# Replacements in a nanobody directed at the mannitol-specific phosphotransferase enzyme IIA component

## The starting design

The starting design is a 112-residue nanobody modelled against the bacterial mannitol-specific phosphotransferase enzyme IIA component. All structures and changes in binding described here are computed, not measured.

Target: MKLTNETVLLNQSVATKEEAIRLAGELLVKAGFVSPEYVDAMLEREKLVSTYMGNFLAIPHGTDEAKKHILNSGISLVQVPAGVEFGNGDKPAKVIIGIAGKGDDHLEVLSTVAIAFSEIEVAEQIINASNVDEINAVLEGVEL

Starting design: EVQLVESGGGLVQAGGSLRLSCVASGITFSIDANAWYRQPPGNERDWVATIFGGYTIYADSVKGRFTVSRDNAKNTLYLQMNSLEPEDTATYYCWDFYRDIWGQGTLVTVSS

Structure prediction before any mutation:
């Protein structure tokens, strides 16, 4: 899965995790990956167990029932350099990756993202990226 | 039916060790993303550690003391907890990303 200027919001400032999740979900809607109902499902899913995964990364995605609202597999990315609290007892989230995965597609996305964010220095390259091409270069360089 | 069952919790003295297990039925852990979370009494659930495709990430509060591992033959995820502190007291939950499920939790109490 590849990010585009239509699926990335760079250099955002948000006050709450709900705002960050909504931005990530709206990018998925605009790109045609999900119907609007998926965004509400992403917010609902975060309330169950936070999607913060460590090293400044959160991966908001919908509930299992909401998978029916996924039209095509895809991801979005919201870059928040100042950070936003996900209430996780650790670092704030600075990269919010919205995930829409049909069938087994989410495993490939998760593997790429997990490898990239397993090293904090690599995570910081994405946090500090100035454009979408830089972000894609980091993600494509992981285990390629 | 897919289920996760956490076990291995109990009462332990500060400085001690425990090994938590999370046994999965109806799934295989070999390629799934999994995580451990904990909920201290009266608090929200905090992230502890993540294992993805053989890579591991730890919360700063547990780095160097806790280790996540898995045994795919037994469909079991482990959390080895060393040098336990009273602040580690919590109910511990394992989570599977692919199926977005988690278990009932196992209580760990660390006494001084």
């Amino acid at each position: 899965m590849k990010l585009t200027n239509e699926t990335v919001l760079l250099n955002q400032s948000v006050a709450t995790k709900e705002e960050a999740i909504r931005l990530a979900g709206e990018l998925l809607v605009k790109a045609g990956f999900v119907s609007p109902e998926y965004v509400d499902a992403m917010l609902e899913r975060e309330k169950l167990v936070s999607t913060y995964m460590g090293n400044f990364l959160a991966i908001p995605h919908g509930t299992d029932e909401a998978k029916k609202h996924i039209l095509n597999s895809g991801i979005s990315l919201v870059q928040v350099p100042a950070g936003v609290e996900f209430g996780n007892g650790d670092k704030p989230a600075k990269v919010i990756i919205g995930i829409a995965g049909k069938g087994d597609d989410h495993l490939e996305v998760l593997s790429t993202v997990a490898i990239a964010f397993s090293e904090i220095e690599v995570a910081e390259q994405i946090i500090n990226a100035s454009n979408v091409d830089e972000i894609n270069a980091v993600l494509e360089g992981v285990e390629l | 039916e897919v289920q996760l069952v956490e076990s291995g919790g109990g009462l332990v003295q500060a400085g001690g060790s425990l090994r938590l297990s999370c046994v999965a039925s109806g799934i295989t852990f070999s390629i799934d993303a999994n995580a451990w979370y904990r909920q201290p009494p009266g608090n929200e659930r905090d992230w502890v550690a993540t294992i993805f495709g053989g890579y591991t990430i730890y919360a700063d509060s547990v780095k160097g003391r806790f280790t996540v591992s898995r045994d795919n033959a037994k469909n079991t995820l482990y959390l080895q907890m060393n040098s336990l502190e009273p602040e580690d007291t919590a109910t511990y939950y394992c989570w599977d990303f692919y199926r977005d499920i988690w278990g009932q939790g196992t209580l760990v109490t660390v006494s001084s």

Numbering is sequential along each chain and follows no antibody scheme.

The nanobody sits on the target through both its framework and its binding loops (CDRs). Framework residues Y37 and W47, with T50 of CDR2, lie along the target loop from V49 to G54. F52 and Y55 of CDR2 rest on the target helix bearing A114, I115 and S118, while F97 and Y98 of CDR3 reach target L110 and L107. Binder D60 and D100 form salt bridges with target K91 and R45, respectively.

Each trial modifies the incumbent, the best design so far, and is compared with it.

## Trial 1: I57K

Binder I57, in CDR2, lies against target G54, N55 and S118. With lysine here, the predicted effect is strongly negative, and the replacement is dropped. The complex cannot be modelled with confidence. A long, charged side chain probably fits poorly against this uncharged patch.

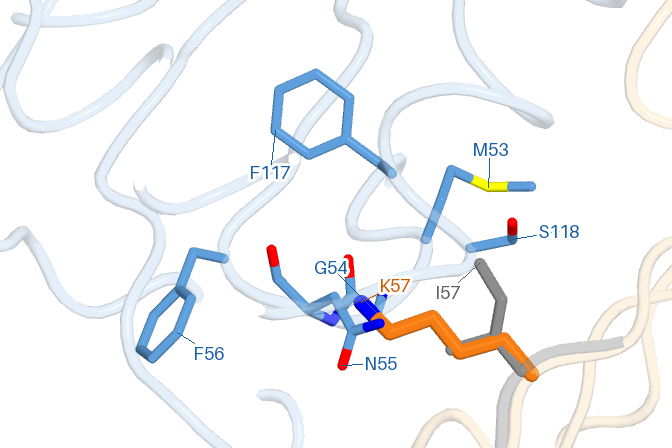
I57K overlaid on the incumbent's pose near target G54, N55 and S118, with the old side chain gray, the new one orange and target residues blue. Throughout, dashed lines are the polar contacts of just the one model drawn; the text follows the consensus of the predictions, so the two can differ.

## Trial 2: G53R

Binder G53, in CDR2, has no persistent contact with the target. Arginine has a positive predicted effect, and this variant becomes the incumbent. R53 only grazes target L144, the last residue of the chain. Elsewhere, binder R45 gains contact with target V49, and binder F52 leaves target M53. A small shift in seating may matter more than the arginine's own contact.

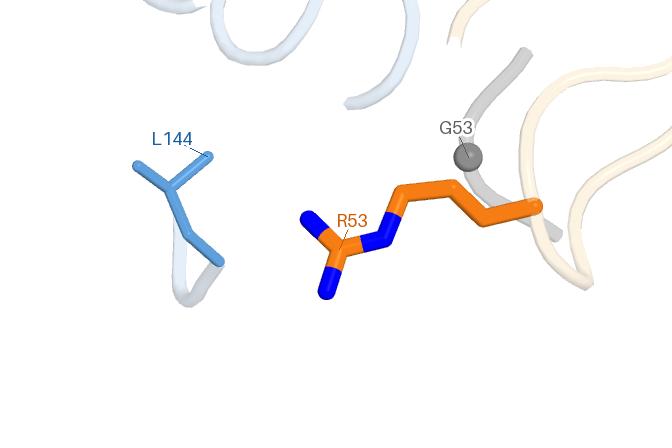
G53R beside target L144.

## Trial 3: F97L

Binder F97, in CDR3, rests on target I59, H61 and L110. The predicted effect of leucine is neutral, so the incumbent stands. L97 keeps I59 and L110 and exchanges H61 for M53, suggesting that this largely nonpolar patch does not need an aromatic ring.

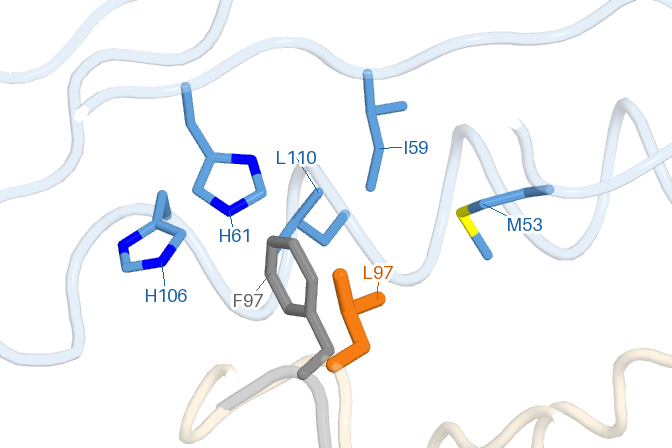
F97L among target M53, I59, H61 and L110.

## Trial 4: T50L

Binder T50, in CDR2, hydrogen-bonds to the backbone of target M53. For leucine, the predicted effect is strongly negative, and threonine stays. No reliable binding arrangement emerges. Leucine is bulkier and has no hydroxyl, so it likely crowds the target loop while leaving a backbone group without its partner.

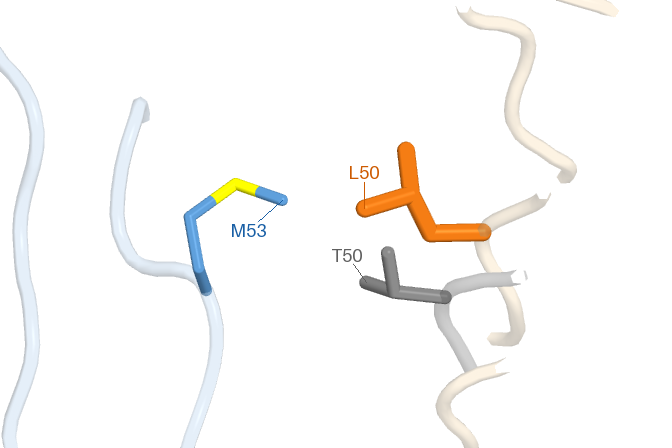
T50L next to target M53.

## Trial 5: F52E

Binder F52, in CDR2, covers target S111, A114 and I115. Glutamate has a strongly negative predicted effect and is not kept. The nanobody's placement becomes uncertain, plausibly because a carboxylate must shed water to lie on this helix face and finds no positive charge in return.

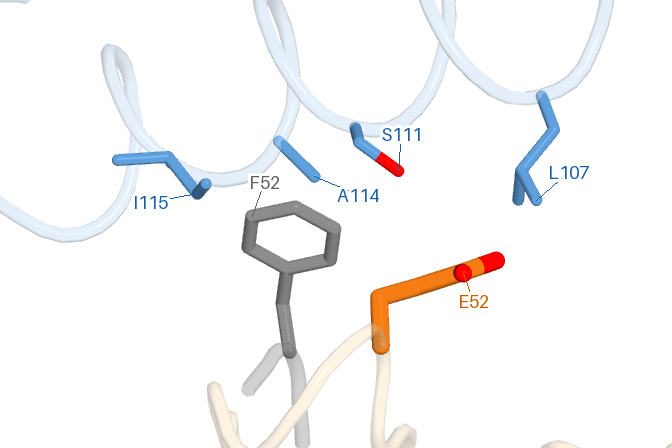
F52E facing target S111, A114 and I115.

## Trial 6: D32F and D100F

In the incumbent, D32 of CDR1 hydrogen-bonds to target S111. D100 of CDR3 forms a salt bridge with target R45 and a hydrogen bond with target H61. When both become phenylalanine, the predicted effect is strongly negative, and the pair is discarded. No dependable complex is obtained. Phenylalanine can supply none of these polar bonds, but the harm cannot be assigned to either position.

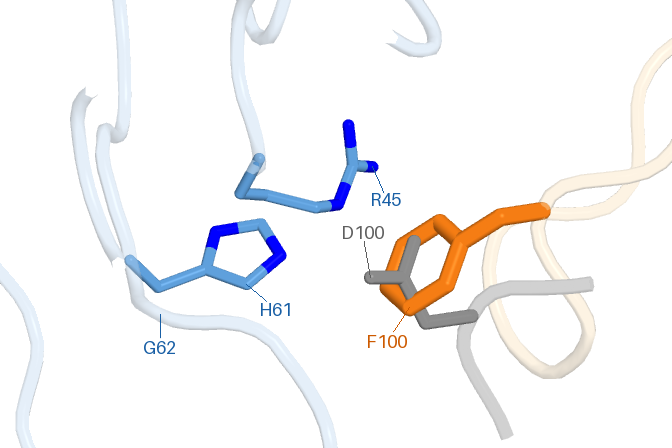
D100F near target R45, H61 and G62.

## Trial 7: F97L and R99Y

Both positions are in CDR3, where F97 touches target I59, H61 and L110, and R99 has no lasting target contact. The predicted effect is positive, and both replacements enter the incumbent. L97 touches L110, Y99 makes no stable contact, and binder A59 now meets target D90.

Since F97L alone is neutral in the same background, the gain appears to come from R99Y, by itself or together with the leucine. The contacts do not reveal how.

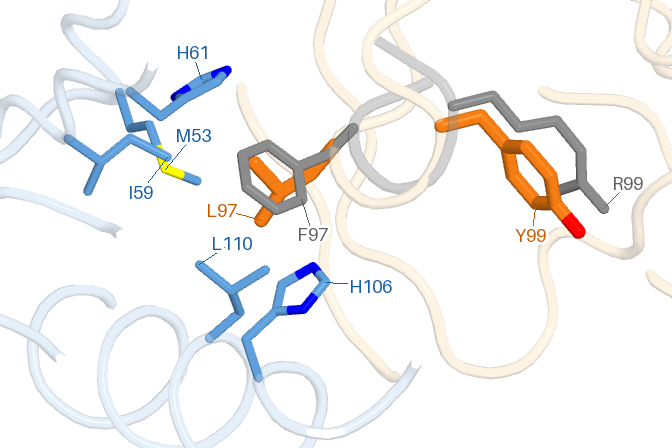
F97L and R99Y, shown with target M53, I59, H61 and L110.

## Trial 8: F52D and R53Y

In CDR2, F52 lies on target S111, A114 and I115, and R53 touches target L144. Together, aspartate and tyrosine have a strongly negative predicted effect, leaving the incumbent unchanged. The modelled position is unreliable. As with F52E, an acid on the helix face is a likely cause, although the part played by R53Y is unknown.

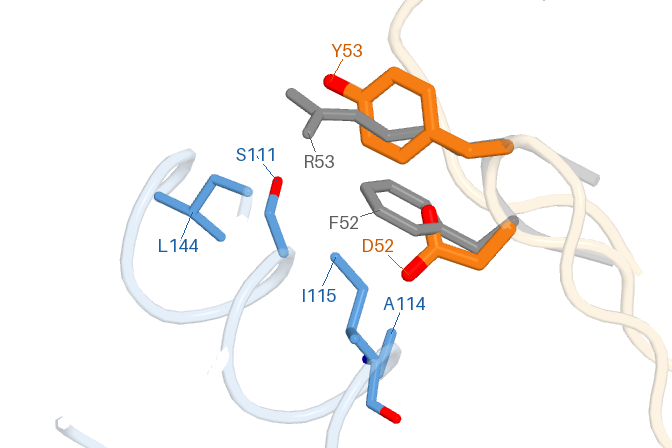
F52D and R53Y overlaid on the incumbent's pose, with target S111, A114, I115 and L144.

## Trial 9: F52N and D100E

Binder F52 covers the same helix face, while binder D100 bonds to target R45 and H61. The predicted effect of this pair is strongly negative, and neither replacement is retained. No convincing pose is found. Asparagine gives up the nonpolar ring, and glutamate keeps the charge but extends its reach. Either could be responsible.

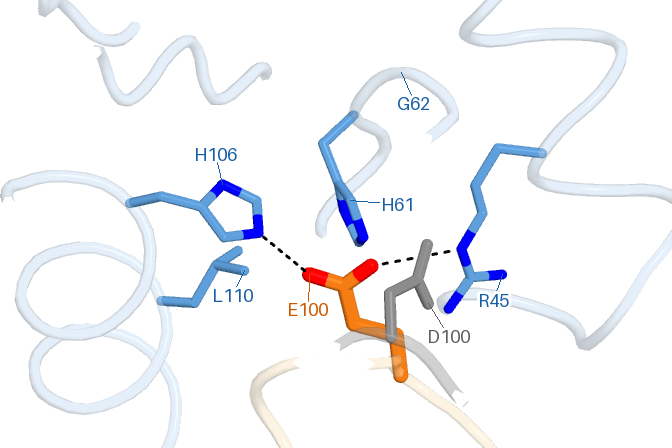
D100E near target R45, H61 and H106.

## Trial 10: Y55L

Binder Y55, in CDR2, leans on target I115 and S118. Leucine is neutral in its predicted effect and is not adopted. L55 keeps S118 but loses I115, so the tyrosine's contact with I115 seems dispensable.

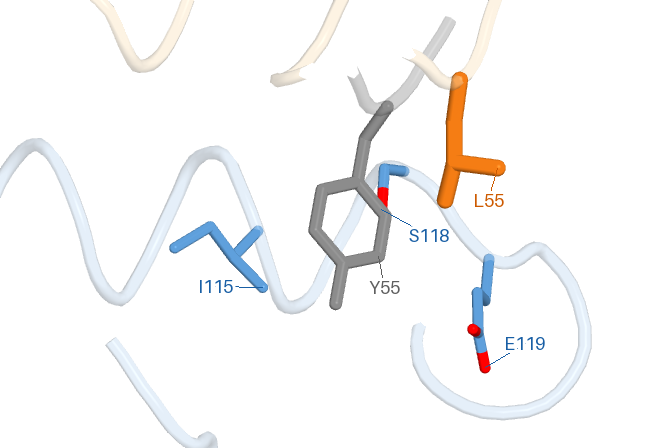
Y55L alongside target I115, S118 and E119.

## Trial 11: F52Y and D100G

Binder F52 contacts target S111, A114 and I115, and binder D100 engages target R45 and H61. With tyrosine and glycine in their places, the predicted effect is strongly negative, and the incumbent holds. The model gives no trustworthy complex. Glycine removes the side chain that makes the salt bridge and hydrogen bond, while tyrosine adds a hydroxyl at the helix. This trial alone cannot separate the two.

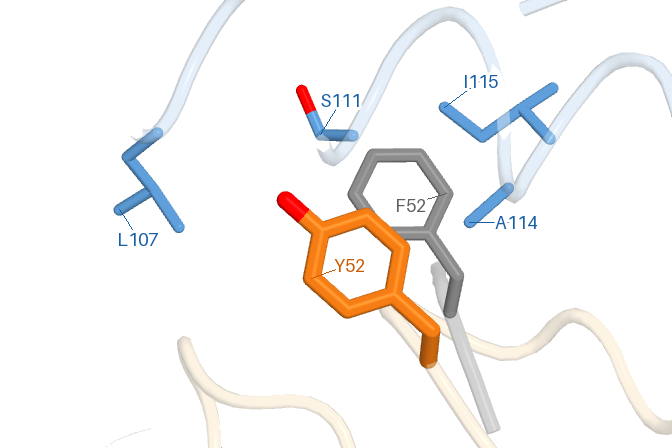
F52Y against target L107, S111, A114 and I115.

## Trial 12: F52Y

Here the only change is at binder F52, over target S111, A114 and I115. The predicted effect is negative, so phenylalanine remains. Y52 keeps S111 and I115 but loses A114, and binder I57 parts from target N55. The hydroxyl may prevent the ring from settling close to the small alanine.

This variant still yields a modelled interface, which suggests that D100G adds to the damage in trial 11.

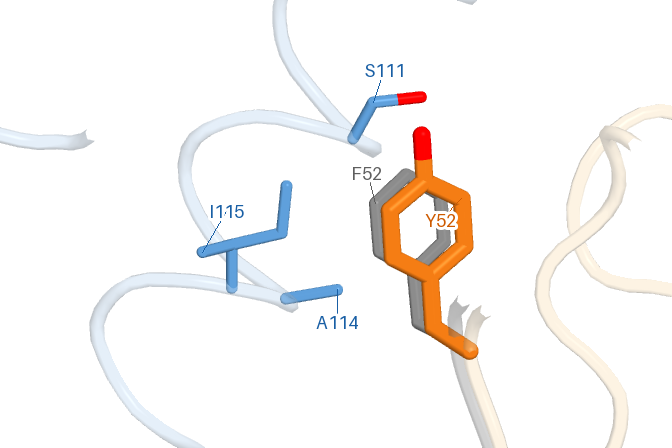
F52Y with target S111, A114 and I115.

## Trial 13: A59P and Y98H

Binder A59, in CDR2, touches target D90, and Y98, in CDR3, rests on target L107. The pair has a neutral predicted effect and is not carried forward. P59 and H98 preserve those contacts, and H98 adds a hydrogen bond to target S111.

Binder D32 also bonds to S111, and binder Y37 gains target S50. However, binder F52 loses target S111 and I115, and binder I57 loses target S118. The gains and losses may cancel.

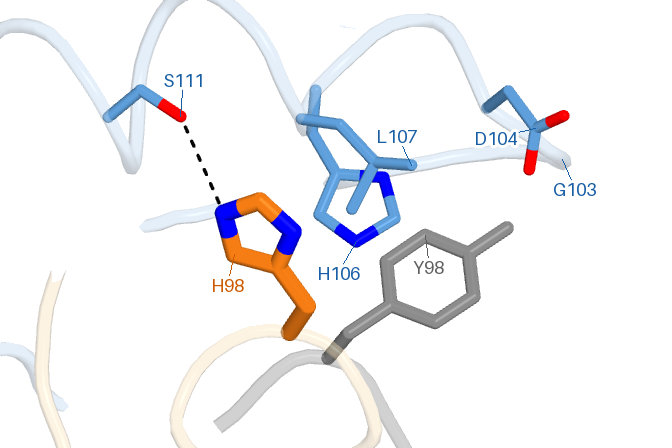
Y98H near target H106, L107 and S111.

## Trial 14: Y55W

Binder Y55 lies against target I115 and S118. Tryptophan has a negative predicted effect and is set aside. W55 touches only S118, while binder L97 gains target M53. Losing I115 is unlikely to explain the result, because leucine loses it without a predicted penalty. The larger ring may simply be harder to accommodate.

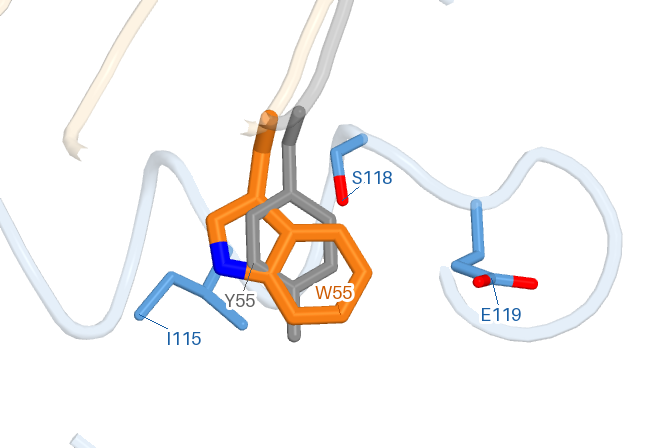
Y55W beside target I115, S118 and E119.

## Trial 15: T56P and I57V

In CDR2, T56 has no consistent target contact, and I57 touches target N55 and S118. The predicted effect is positive, making this variant the incumbent. P56 makes no regular contact, and V57 keeps only N55. Binder D32 hydrogen-bonds to target S111, and binder Y37 gains target S50. Binder W47 loses target D90, and binder F52 loses target S111 and I115.

Much of this rearrangement also occurs in the neutral trial 13, so it does not account for the gain. Proline may stiffen the loop, or the shorter valine may fit better, but neither is tested alone.

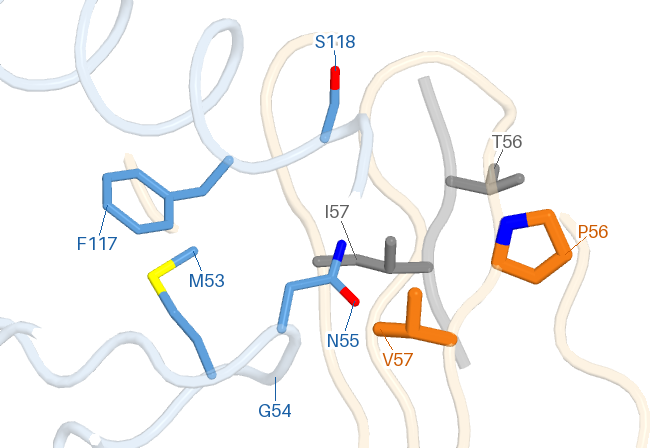
T56P and I57V near target G54, N55 and S118.

## Trial 16: Y98M

Binder Y98, in CDR3, rests on target L107. For methionine, the predicted effect is negative, and tyrosine is kept. M98 reaches both L107 and L110, but binder D46 loses its hydrogen bond to target N88. Given that histidine is tolerated alongside A59P, a flat ring may suit this site better than a flexible chain.

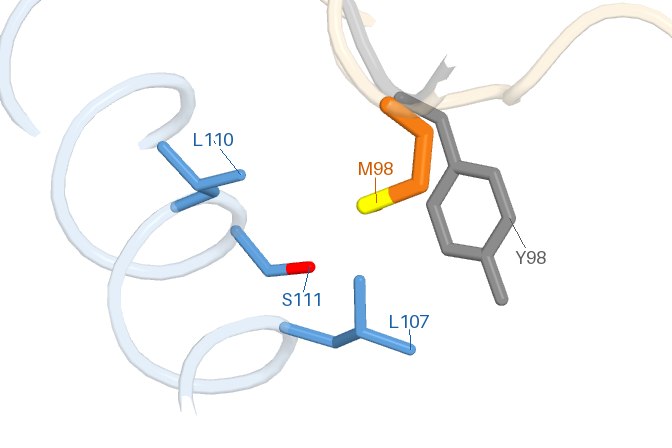
Y98M near target L107, L110 and S111.

## The final design

The best design is the trial 15 variant, carrying G53R, T56P, I57V, F97L and R99Y. Its predicted binding is far better than that of the starting design, and its interface is modelled with confidence.

Final design: EVQLVESGGGLVQAGGSLRLSCVASGITFSIDANAWYRQPPGNERDWVATIFRGYPVYADSVKGRFTVSRDNAKNTLYLQMNSLEPEDTATYYCWDLYYDIWGQGTLVTVSS

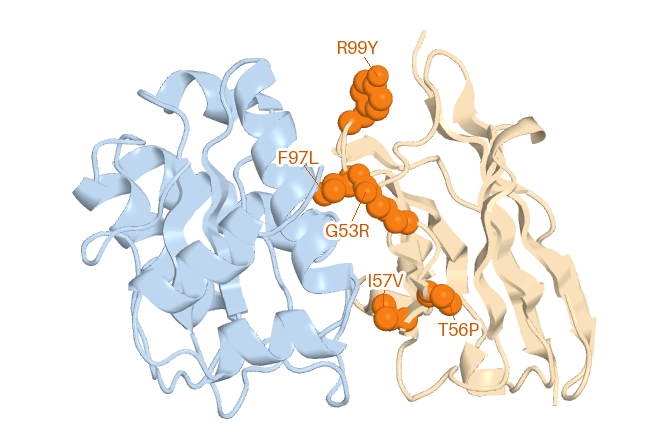
The final complex, with the target pale blue, the binder pale orange and side chains that differ from the start as orange spheres.

## What the predictions favor

Target M53 and its loop form the centre of the modelled interface, contacted by binder Y37, W47, T50, F52, W95 and L97. The predictions favor threonine over leucine at binder position 50, where a small side chain can hydrogen-bond to the target backbone. At position 52 they favor phenylalanine against target A114: every variant with an acidic or polar substitute, even tyrosine, fares worse.

Nearby, the predictions favor a compact nonpolar residue at binder position 57 and accept leucine or phenylalanine at 97. A ring appears preferable at 98, over target L107. Lysine at 57 and tryptophan at 55 are best avoided.

At the edges, binder D100 pairs with target R45 and H61, and binder D32 with target S111. Both aspartates seem worth keeping, although neither is replaced alone. Binder D60 and E44 form untested salt bridges with target K91 and K17, respectively.

Each predicted gain involves a position that begins with no stable target contact: binder 53, 56 or 99. Overall, the predictions favor preserving the nonpolar core and its polar anchors while varying the loop residues beside them.